# Mutating a minibinder against a Comamonadaceae GAF domain protein

The target was a GAF domain-containing protein from Comamonadaceae, possibly a single domain of it. The binding site was a mostly helical surface, with hydrophobic side chains flanked by acidic residues, glutamines and loops.

Target sequence: MPIPRSLEGLTATVQTDGAAAAIRYLNDGVAHRFTGLYLLENGVMRNLLLYDKAGEIRPTYLAEVPLETSFCQFVLRDGVFTTSDSALDSRLDGHPYQGVMVSYHGVPWQTSNGEIGGTLCHFDLLPLDISDTEFALLQMAAQLLPAHLPAYPAA

Starting minibinder, 83 residues: SPPPALELEVQGRRVRISSLADLPQLAREVAALNPSAEEIEELRRQAERQVQQRDPEARRRLSRMFRIFIALVEMLLELAAAQ

Predicted complex (target, then binder):
């Protein structure tokens, strides 16, 4: 059954079923295998939520990713980072994950205090675009989801 | 030289679109004005006039930013109307 693709639908999903359901809701609208929400802690991106279309157990290499080796660094630096094919993206020349993390579409999220919390992203090992509407929905989700995340202990 | 941007106006509020990063905040500000369908169409015409004056790469980038901006505004207006 198709899920309605709207801010209303996303909001209702978060309110009724929580942030993990919202991550799945976002992923259902894109071809990307993964949708993830990451917390920036001490130079490391810690995965708080992940939806994997393949339904596999999250591998350890997605649980914590050093900021400097992830594309999240560009999201946090510039307020956005998107690439439909990193192998063809000269901005990533020399980056160790160019051509490995192939598509990435990411936005930052902020804590309730307005400080940087981390990133919300769609990503895949295949080249993929994101529609304008689904990117807009990702941006709105980054505004909505932080209020529905559980409190996080340090480390 | 300055990066390409759209300089729009609605209800006396000036809106400068130059980055995808700024779009959610700008869309909230515009949606808060509760613009009419006619005012949204005027924003489209303003954007069209400005993108047509740009080289192809700038035109593509600015057009995409504008489409995402309008999608955000419309999402916010639809949510408010559903209340």
């Amino acid at each position: 059954m198709p899920i309605p693709r709207s801010l209303e639908g996303l909001t209702a999903t978060v309110q009724t079923d929580g942030a993990a359901a919202a991550i799945r809701y976002l992923n259902d609208g894109v071809a990307h295998r993964f949708t993830g929400l990451y917390l920036l802690e001490n130079g490391v991106m810690r995965n708080l939520l992940l939806y994997d279309k393949a339904g596999e157990i999250r591998p350890t290499y997605l649980a914590e990713v050093p900021l400097e080796t992830s594309f999240c660094q560009f999201v946090l630096r510039d307020g956005v980072f998107t690439t439909s094919d990193s192998a063809l993206d000269s901005r990533l020349d020399g980056h160790p994950y160019q051509g490995v993390m192939v598509s990435y579409h990411g936005v930052p999220w902020q804590t309730s205090n307005g400080e940087i919390g981390g990133t919300l992203c769609h990503f895949d090992l295949l080249p993929l675009d994101i529609s304008d509407t689904e990117f807009a929905l990702l941006q709105m989700a980054a505004q909505l989801l932080p209020a529905h995340l559980p409190a996080y202990p340090a480390a | 030289s300055p990066p390409p941007a759209l300089e729009l106006e609605v209800q006396g509020r000036r809106v400068r679109i130059s980055s995808l990063a700024d779009l959610p905040q700008l869309a909230r500000e515009v949606a808060a004005l509760n613009p009419s369908a006619e005012e949204i169409e005027e924003l489209r015409r303003q954007a069209e006039r400005q993108v047509q004056q740009r080289d192809p790469e700038a035109r593509r980038r600015l057009s995409r930013m504008f489409r995402i901006f309008i999608a955000l505004v419309e999402m916010l207006l639809e949510l408010a109307a559903a209340q």

Nothing here was measured: all structures and binding effects were computational predictions.

The binder's third helix supplied most of the starting interface. R64 and R67 formed salt bridges with target D132, while I68, L72, M75, L76 and L79 made a nonpolar stripe across target F135, A136, L137, M140 and L7. A loop carrying L20 and A21, together with P24 in the first helix, formed a second patch. Residues belong to the binder unless labelled as the target's, and each mutant was compared with the incumbent, the best design up to that point.

## L to I at position 72, A to L at position 82

This mutant was a far poorer predicted binder than the starting design. Both third-helix positions kept their partners: target A136 and M140 for I72, and target E8 for L82. Isoleucine's branching near the backbone may have fitted badly, or leucine may have been unsuited to an acidic neighbour, but the contacts did not explain the loss.

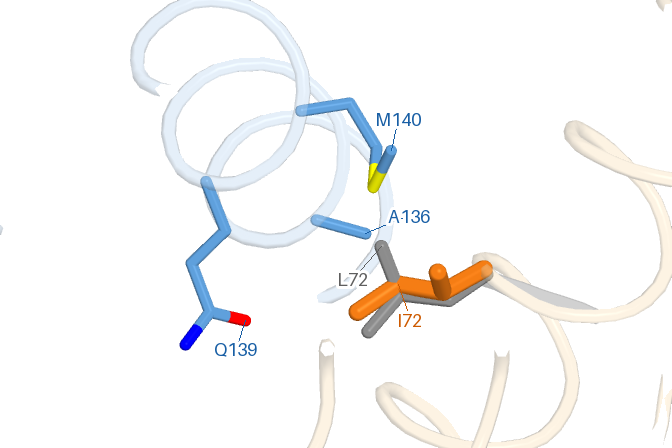
L to I at position 72 beside target A136, Q139 and M140, with the old side chain gray, the new one orange and target residues blue. Throughout, dashed lines are the polar contacts of just the one model drawn; the text follows the consensus of the predictions, so the two can differ.

## A to Q at position 21, I to V at position 68

Predicted binding was greatly reduced. In the loop, Q21 still lay against target G79, and V68 retained target D132, F135 and A136. Further along the third helix, M75 picked up target T133 while L76 lost target M140. That suggested a shift in how the helix sat, though either mutation could have been responsible.

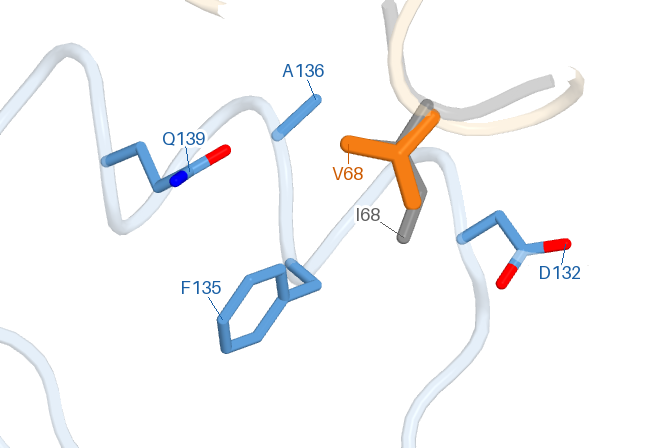
I to V at position 68, with target D132, F135, A136 and Q139.

## R to F at position 64, L to A at position 76

The pair badly underperformed in silico, and no reliable bound arrangement emerged. R64 had been paired with target D132, and L76 had covered target M140. Phenylalanine cannot form a salt bridge and alanine has little reach, so two separate supports of the third helix were plausibly removed.

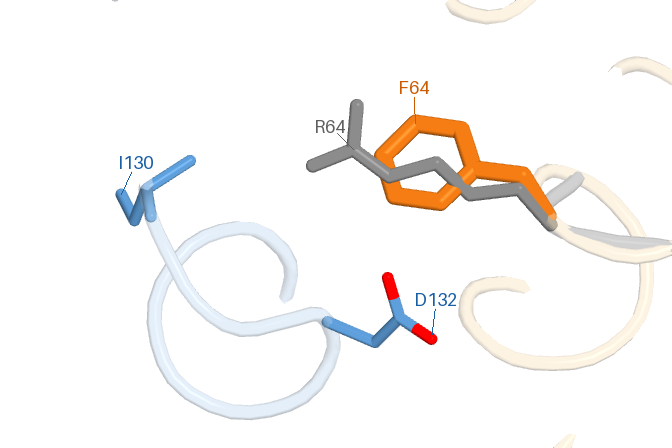
R to F at position 64, overlaid on the incumbent's pose near target I130 and D132.

## L to R at position 20, E to L at position 78

These mutations gave a much poorer predicted binder, whose placement on the target was uncertain. L20 had nestled against target V80 and F135, with a backbone hydrogen bond to target Q139, whereas E78 on the third helix had only grazed target E8. Putting a charge into the nonpolar contact at position 20 seemed the likelier problem.

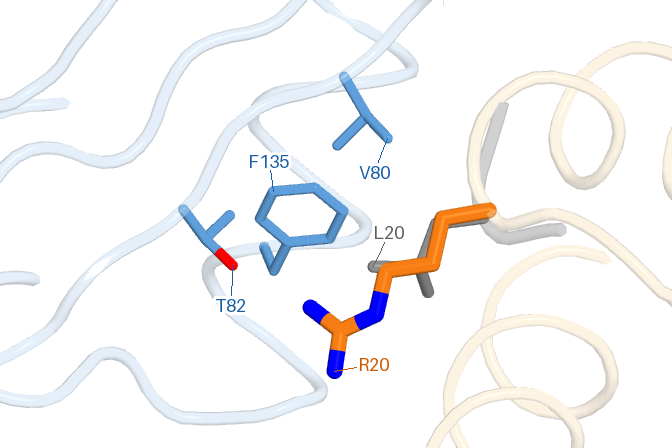
L to R at position 20, superimposed on the incumbent's pose with target V80, T82 and F135.

## I to M at position 68

This mutation alone sharply reduced predicted binding. I68 had sat against target D132, F135 and A136, and with methionine the complex could not be modelled reliably. Both side chains are hydrophobic and similar in volume, so shape probably mattered: isoleucine is compact and branched, while methionine is long and flexible.

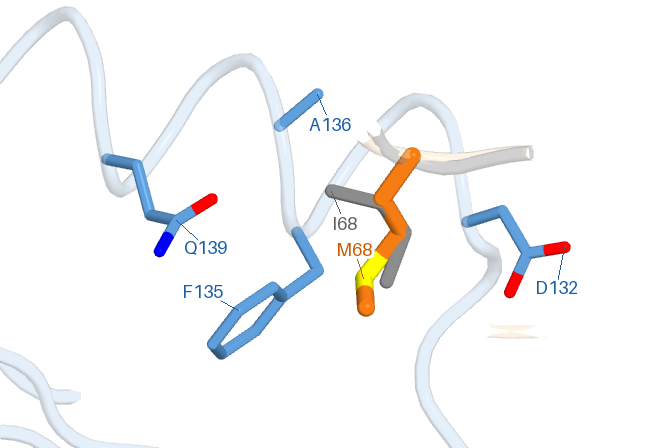
I to M at position 68, laid onto the incumbent's pose beside target D132, F135, A136 and Q139.

## A to R at position 21, I to A at position 68

In silico, the mutant underperformed by a wide margin, and it had no dependable binding geometry. Alanine would have left much of the space beside target F135 and A136 unfilled. Arginine, meanwhile, may have been too bulky where the small A21 had approached target G79.

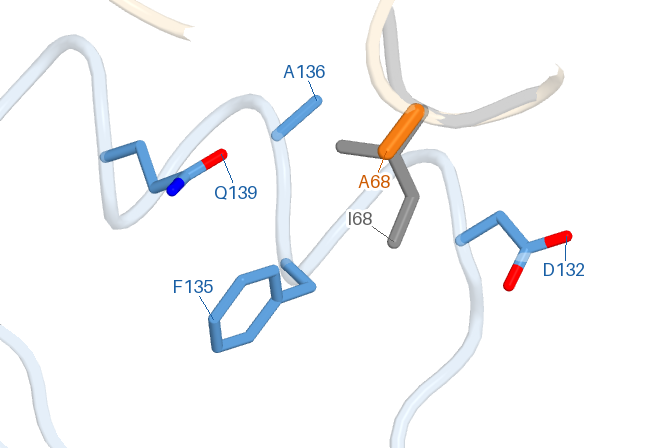
I to A at position 68, overlaid on the incumbent's pose with target D132, F135, A136 and Q139.

## D to G at position 22, R to K at position 54

This mutant was a better predicted binder and became the incumbent, carrying both mutations forward. Neither loop position touched the target consistently before or after, so contacts offered no explanation. Glycine might have eased the backbone next to L20 and A21, but its effect was not separated from that of K54.

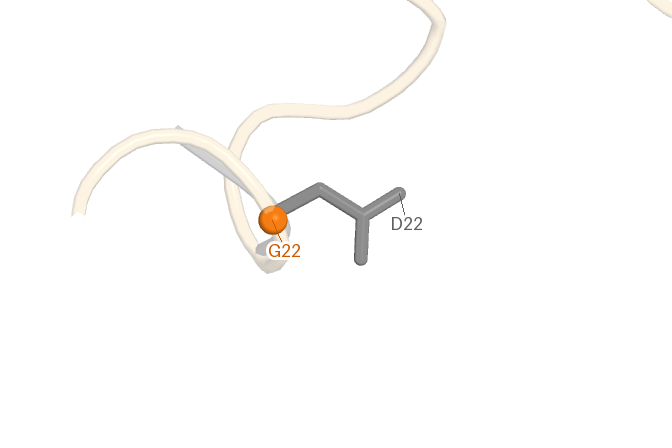
D to G at position 22, with no target residue close enough to draw.

## M to A at position 65

Predicted binding improved, and A65 was kept. Although it followed R64 on the third helix, this position made no lasting target contact as either methionine or alanine. The benefit was presumably indirect, perhaps arising from alanine's strong helix preference or from altered packing within the binder.

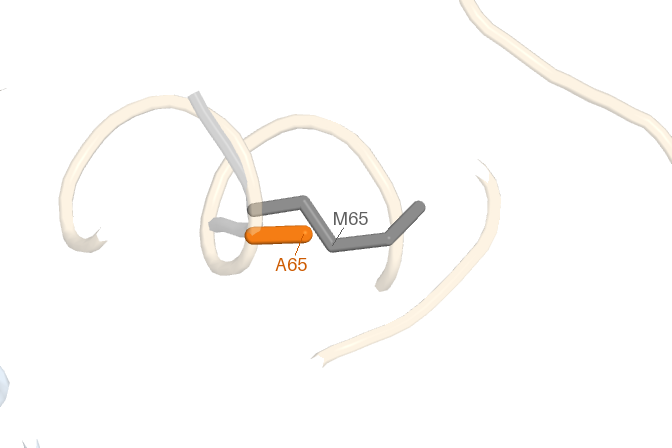
M to A at position 65, with no target residue within drawing range.

## P to Y at position 24, M to L at position 75

The result was a far poorer predicted binder than the new incumbent, with no trustworthy model of the complex. P24 had rested on target Q139 and Q143, and M75 had reached target L7, A136 and L137. Tyrosine may have crowded the glutamines, or the shorter, branched leucine may have failed to follow methionine's path.

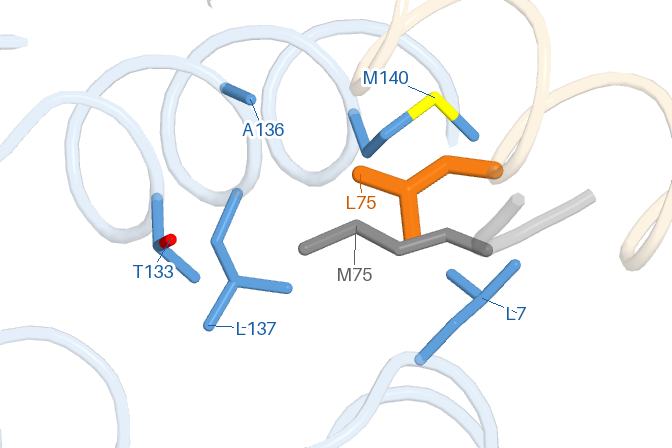
M to L at position 75, with target L7, T133, A136, L137 and M140.

## L to H at position 20, M to V at position 75

Together these mutations severely reduced predicted binding and left the pose unresolved. Histidine brought a polar ring to the spot where leucine had met target V80 and F135. Valine, which is short and a weak helix former, probably could not span target L7, A136 and L137 as methionine had.

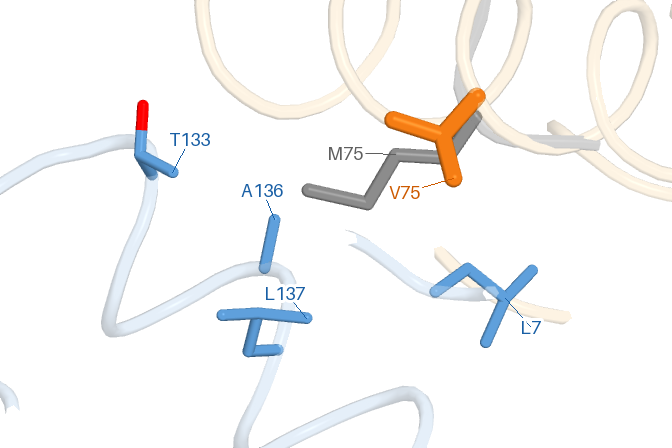
M to V at position 75, superimposed on the incumbent's pose near target L7, T133, A136 and L137.

## R to H at position 67, M to Q at position 75

This combination heavily underperformed the incumbent in silico. H67 touched and hydrogen-bonded to target D132, but arginine's salt bridge was gone. Q75 contacted target S6 and L7 and hydrogen-bonded to the latter's backbone, giving up methionine's contacts with target A136 and L137. The new hydrogen bonds apparently did not repay the lost charge pairing and nonpolar burial.

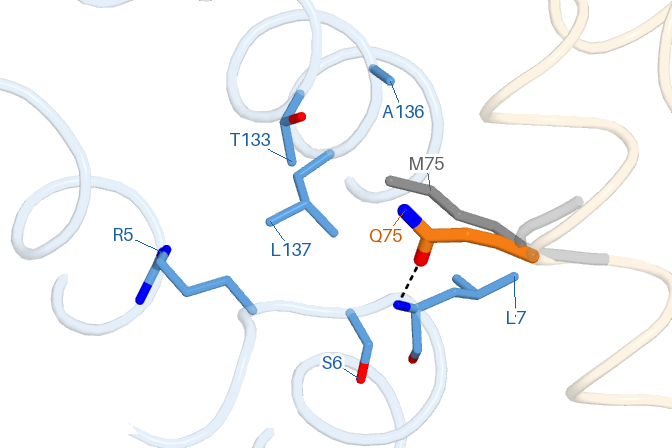
M to Q at position 75, with target residues including S6, L7, A136 and L137.

## P to V at position 24, A to M at position 82

Predicted binding was much reduced. V24 kept proline's partners, target Q139 and Q143, and M82 stayed on target E8. Elsewhere, L76 gained target M140 and L79 lost target E8. These modest changes hardly accounted for the drop, although proline's rigidity may have helped shape the first helix.

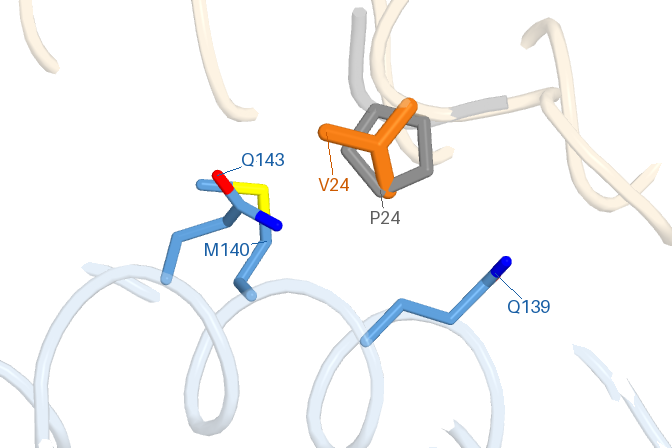
P to V at position 24, beside target Q139, M140 and Q143.

## A to S at position 21, P to H at position 24

Here the mutant was a much poorer predicted binder and could not be placed with confidence. A21 had lain against target G79, and P24 against target Q139 and Q143. Both replacements were larger and more polar, which may not have suited such a close approach.

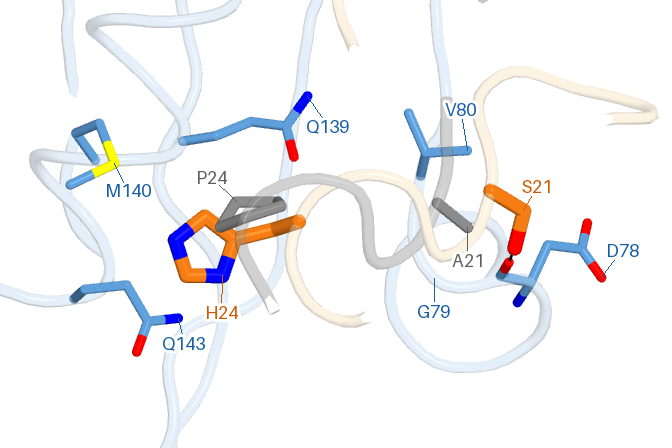
P to H at position 24 and A to S at position 21, with target residues including G79, V80, Q139 and Q143.

## R to W at position 64, A to V at position 71

These third-helix mutations underperformed drastically in silico, yielding no convincing complex. In the incumbent, R64 had formed a salt bridge with target D132 and a hydrogen bond to the backbone of target I130, a combination tryptophan could not reproduce. A71 had only brushed target A136, but valine's extra bulk could have wedged the helices apart.

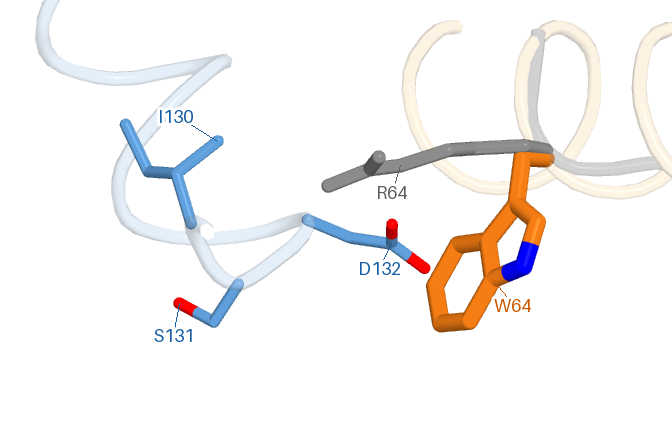
R to W at position 64, laid onto the incumbent's pose with target I130, S131 and D132.

## R to H at position 28, L to Q at position 72

The mutant outperformed the incumbent in silico and replaced it. On the first helix, H28 preserved arginine's hydrogen bond to target Q143 and added contact with target M140. Q72 lay against target A136 and M140 as leucine had, while gaining hydrogen bonds to target Q139 and the backbone of target A136. P24 and L76 also picked up target M140.

Unlike the glutamine tried at position 75, this one added hydrogen bonds without surrendering the old packing partners. That was a plausible source of the gain, though the two mutations were only assessed together.

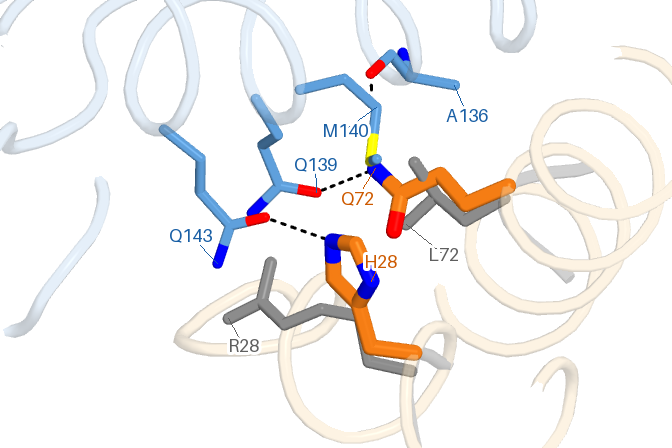
L to Q at position 72 and R to H at position 28, with target A136, Q139, M140 and Q143.

## I to T at position 68, Q to L at position 72

Predicted binding was reduced. The smaller, polar T68 held on to target A136 but lost target D132 and F135. L72 touched target A136, Q139 and M140 without glutamine's hydrogen bonds. M75 gained target T133, while P24 and L76 both lost target M140. Thinner packing and missing hydrogen bonds could each have contributed.

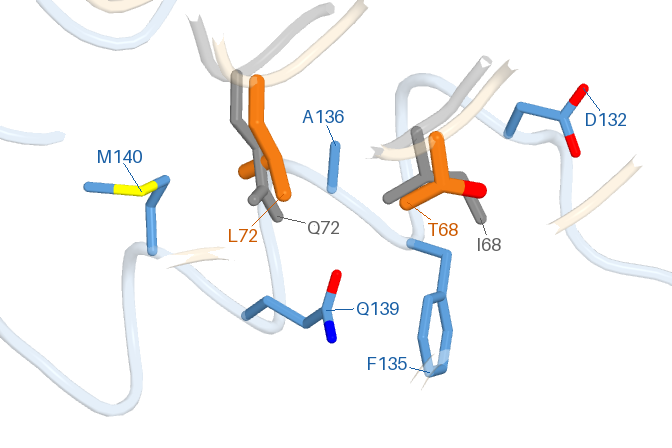
Q to L at position 72 and I to T at position 68, with target D132, F135, A136, Q139 and M140.

## L to I at position 20, R to K at position 64

This pair made a poorer predicted binder. I20 retained target V80 and F135 and the backbone hydrogen bond to target Q139, and K64 kept the salt bridge with target D132. The unchanged partners left the loss unexplained, although finer differences in side-chain geometry may have mattered.

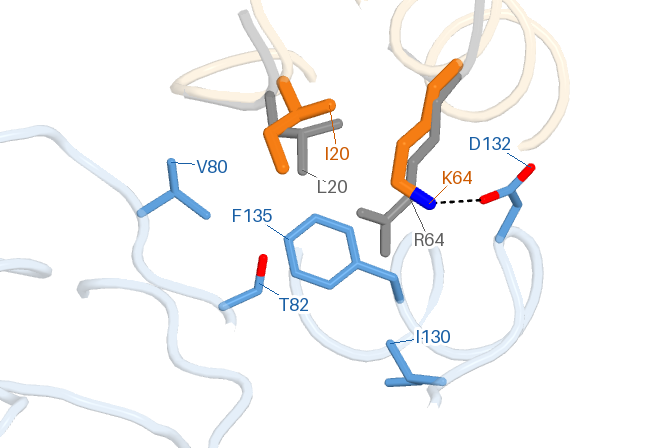
L to I at position 20 and R to K at position 64, with target V80, T82, I130, D132 and F135.

## L to F at position 23, Q to K at position 72

The mutant underperformed the incumbent in silico. On the first helix, L23 had only skimmed target Q139, whereas F23 reached target P108, W109, Q110 and I116. K72 contacted target A136, Q139 and M140 and still hydrogen-bonded to target Q139, but lost the bond to the backbone of target A136.

G22 gained a backbone-to-backbone hydrogen bond with target G79, H28 added packing against target Q143 and M75 reached target T133, while P24 lost target Q139. The broader footprint may have been outweighed by the lost hydrogen bond or by the cost of partly burying lysine's charge.

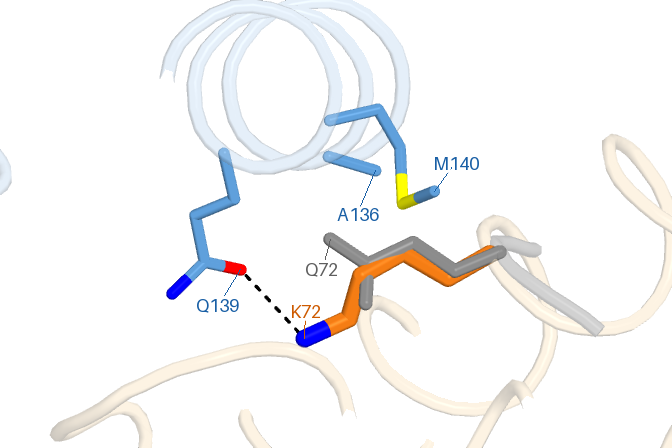
Q to K at position 72, beside target A136, Q139 and M140.

## The final design and what this target wants

The best design came from the mutant that introduced H28 and Q72, and it also carried G22, K54 and A65. It was a far better predicted binder than the starting design, with a confidently modelled interface.

Final sequence: SPPPALELEVQGRRVRISSLAGLPQLAHEVAALNPSAEEIEELRRQAERQVQQKDPEARRRLSRAFRIFIAQVEMLLELAAAQ

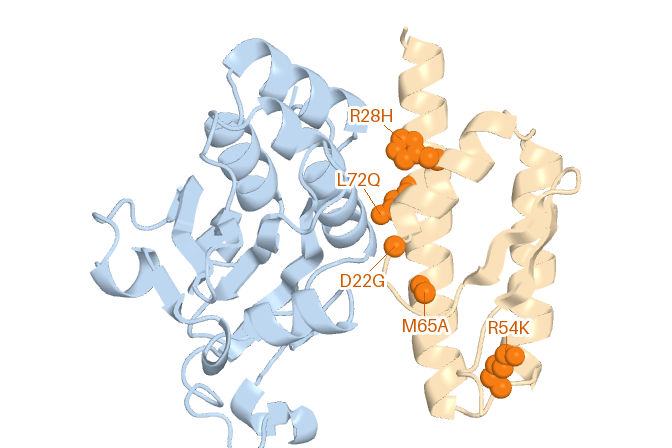
The whole final complex, with the target pale blue, the binder pale orange and side chains that differ from the start as orange spheres.

The predictions favored closely fitting hydrophobic side chains: L20 against target V80 and F135, I68 against target F135 and A136, and M75 across target L7, A136 and L137. L76 and L79 extended that surface over target L7. The evidence was clearest for I68, since it was also mutated alone, whereas the other interface preferences were inferred from contacts and paired mutations.

Around this core, the predictions favored arginines at positions 64 and 67 facing target D132, and compact residues at positions 21 and 24. They also favored H28 with Q72, polar side chains that lay against target M140 while hydrogen-bonding to its neighbours. Positions without steady target contacts offered predicted gains too.

The changes to avoid, by the same predictions, were reshaping I68, replacing L20 or M75, enlarging positions 21, 24 or 82, and giving up a salt bridge to target D132. New hydrogen bonds accompanied improved predicted binding only when the existing packing survived.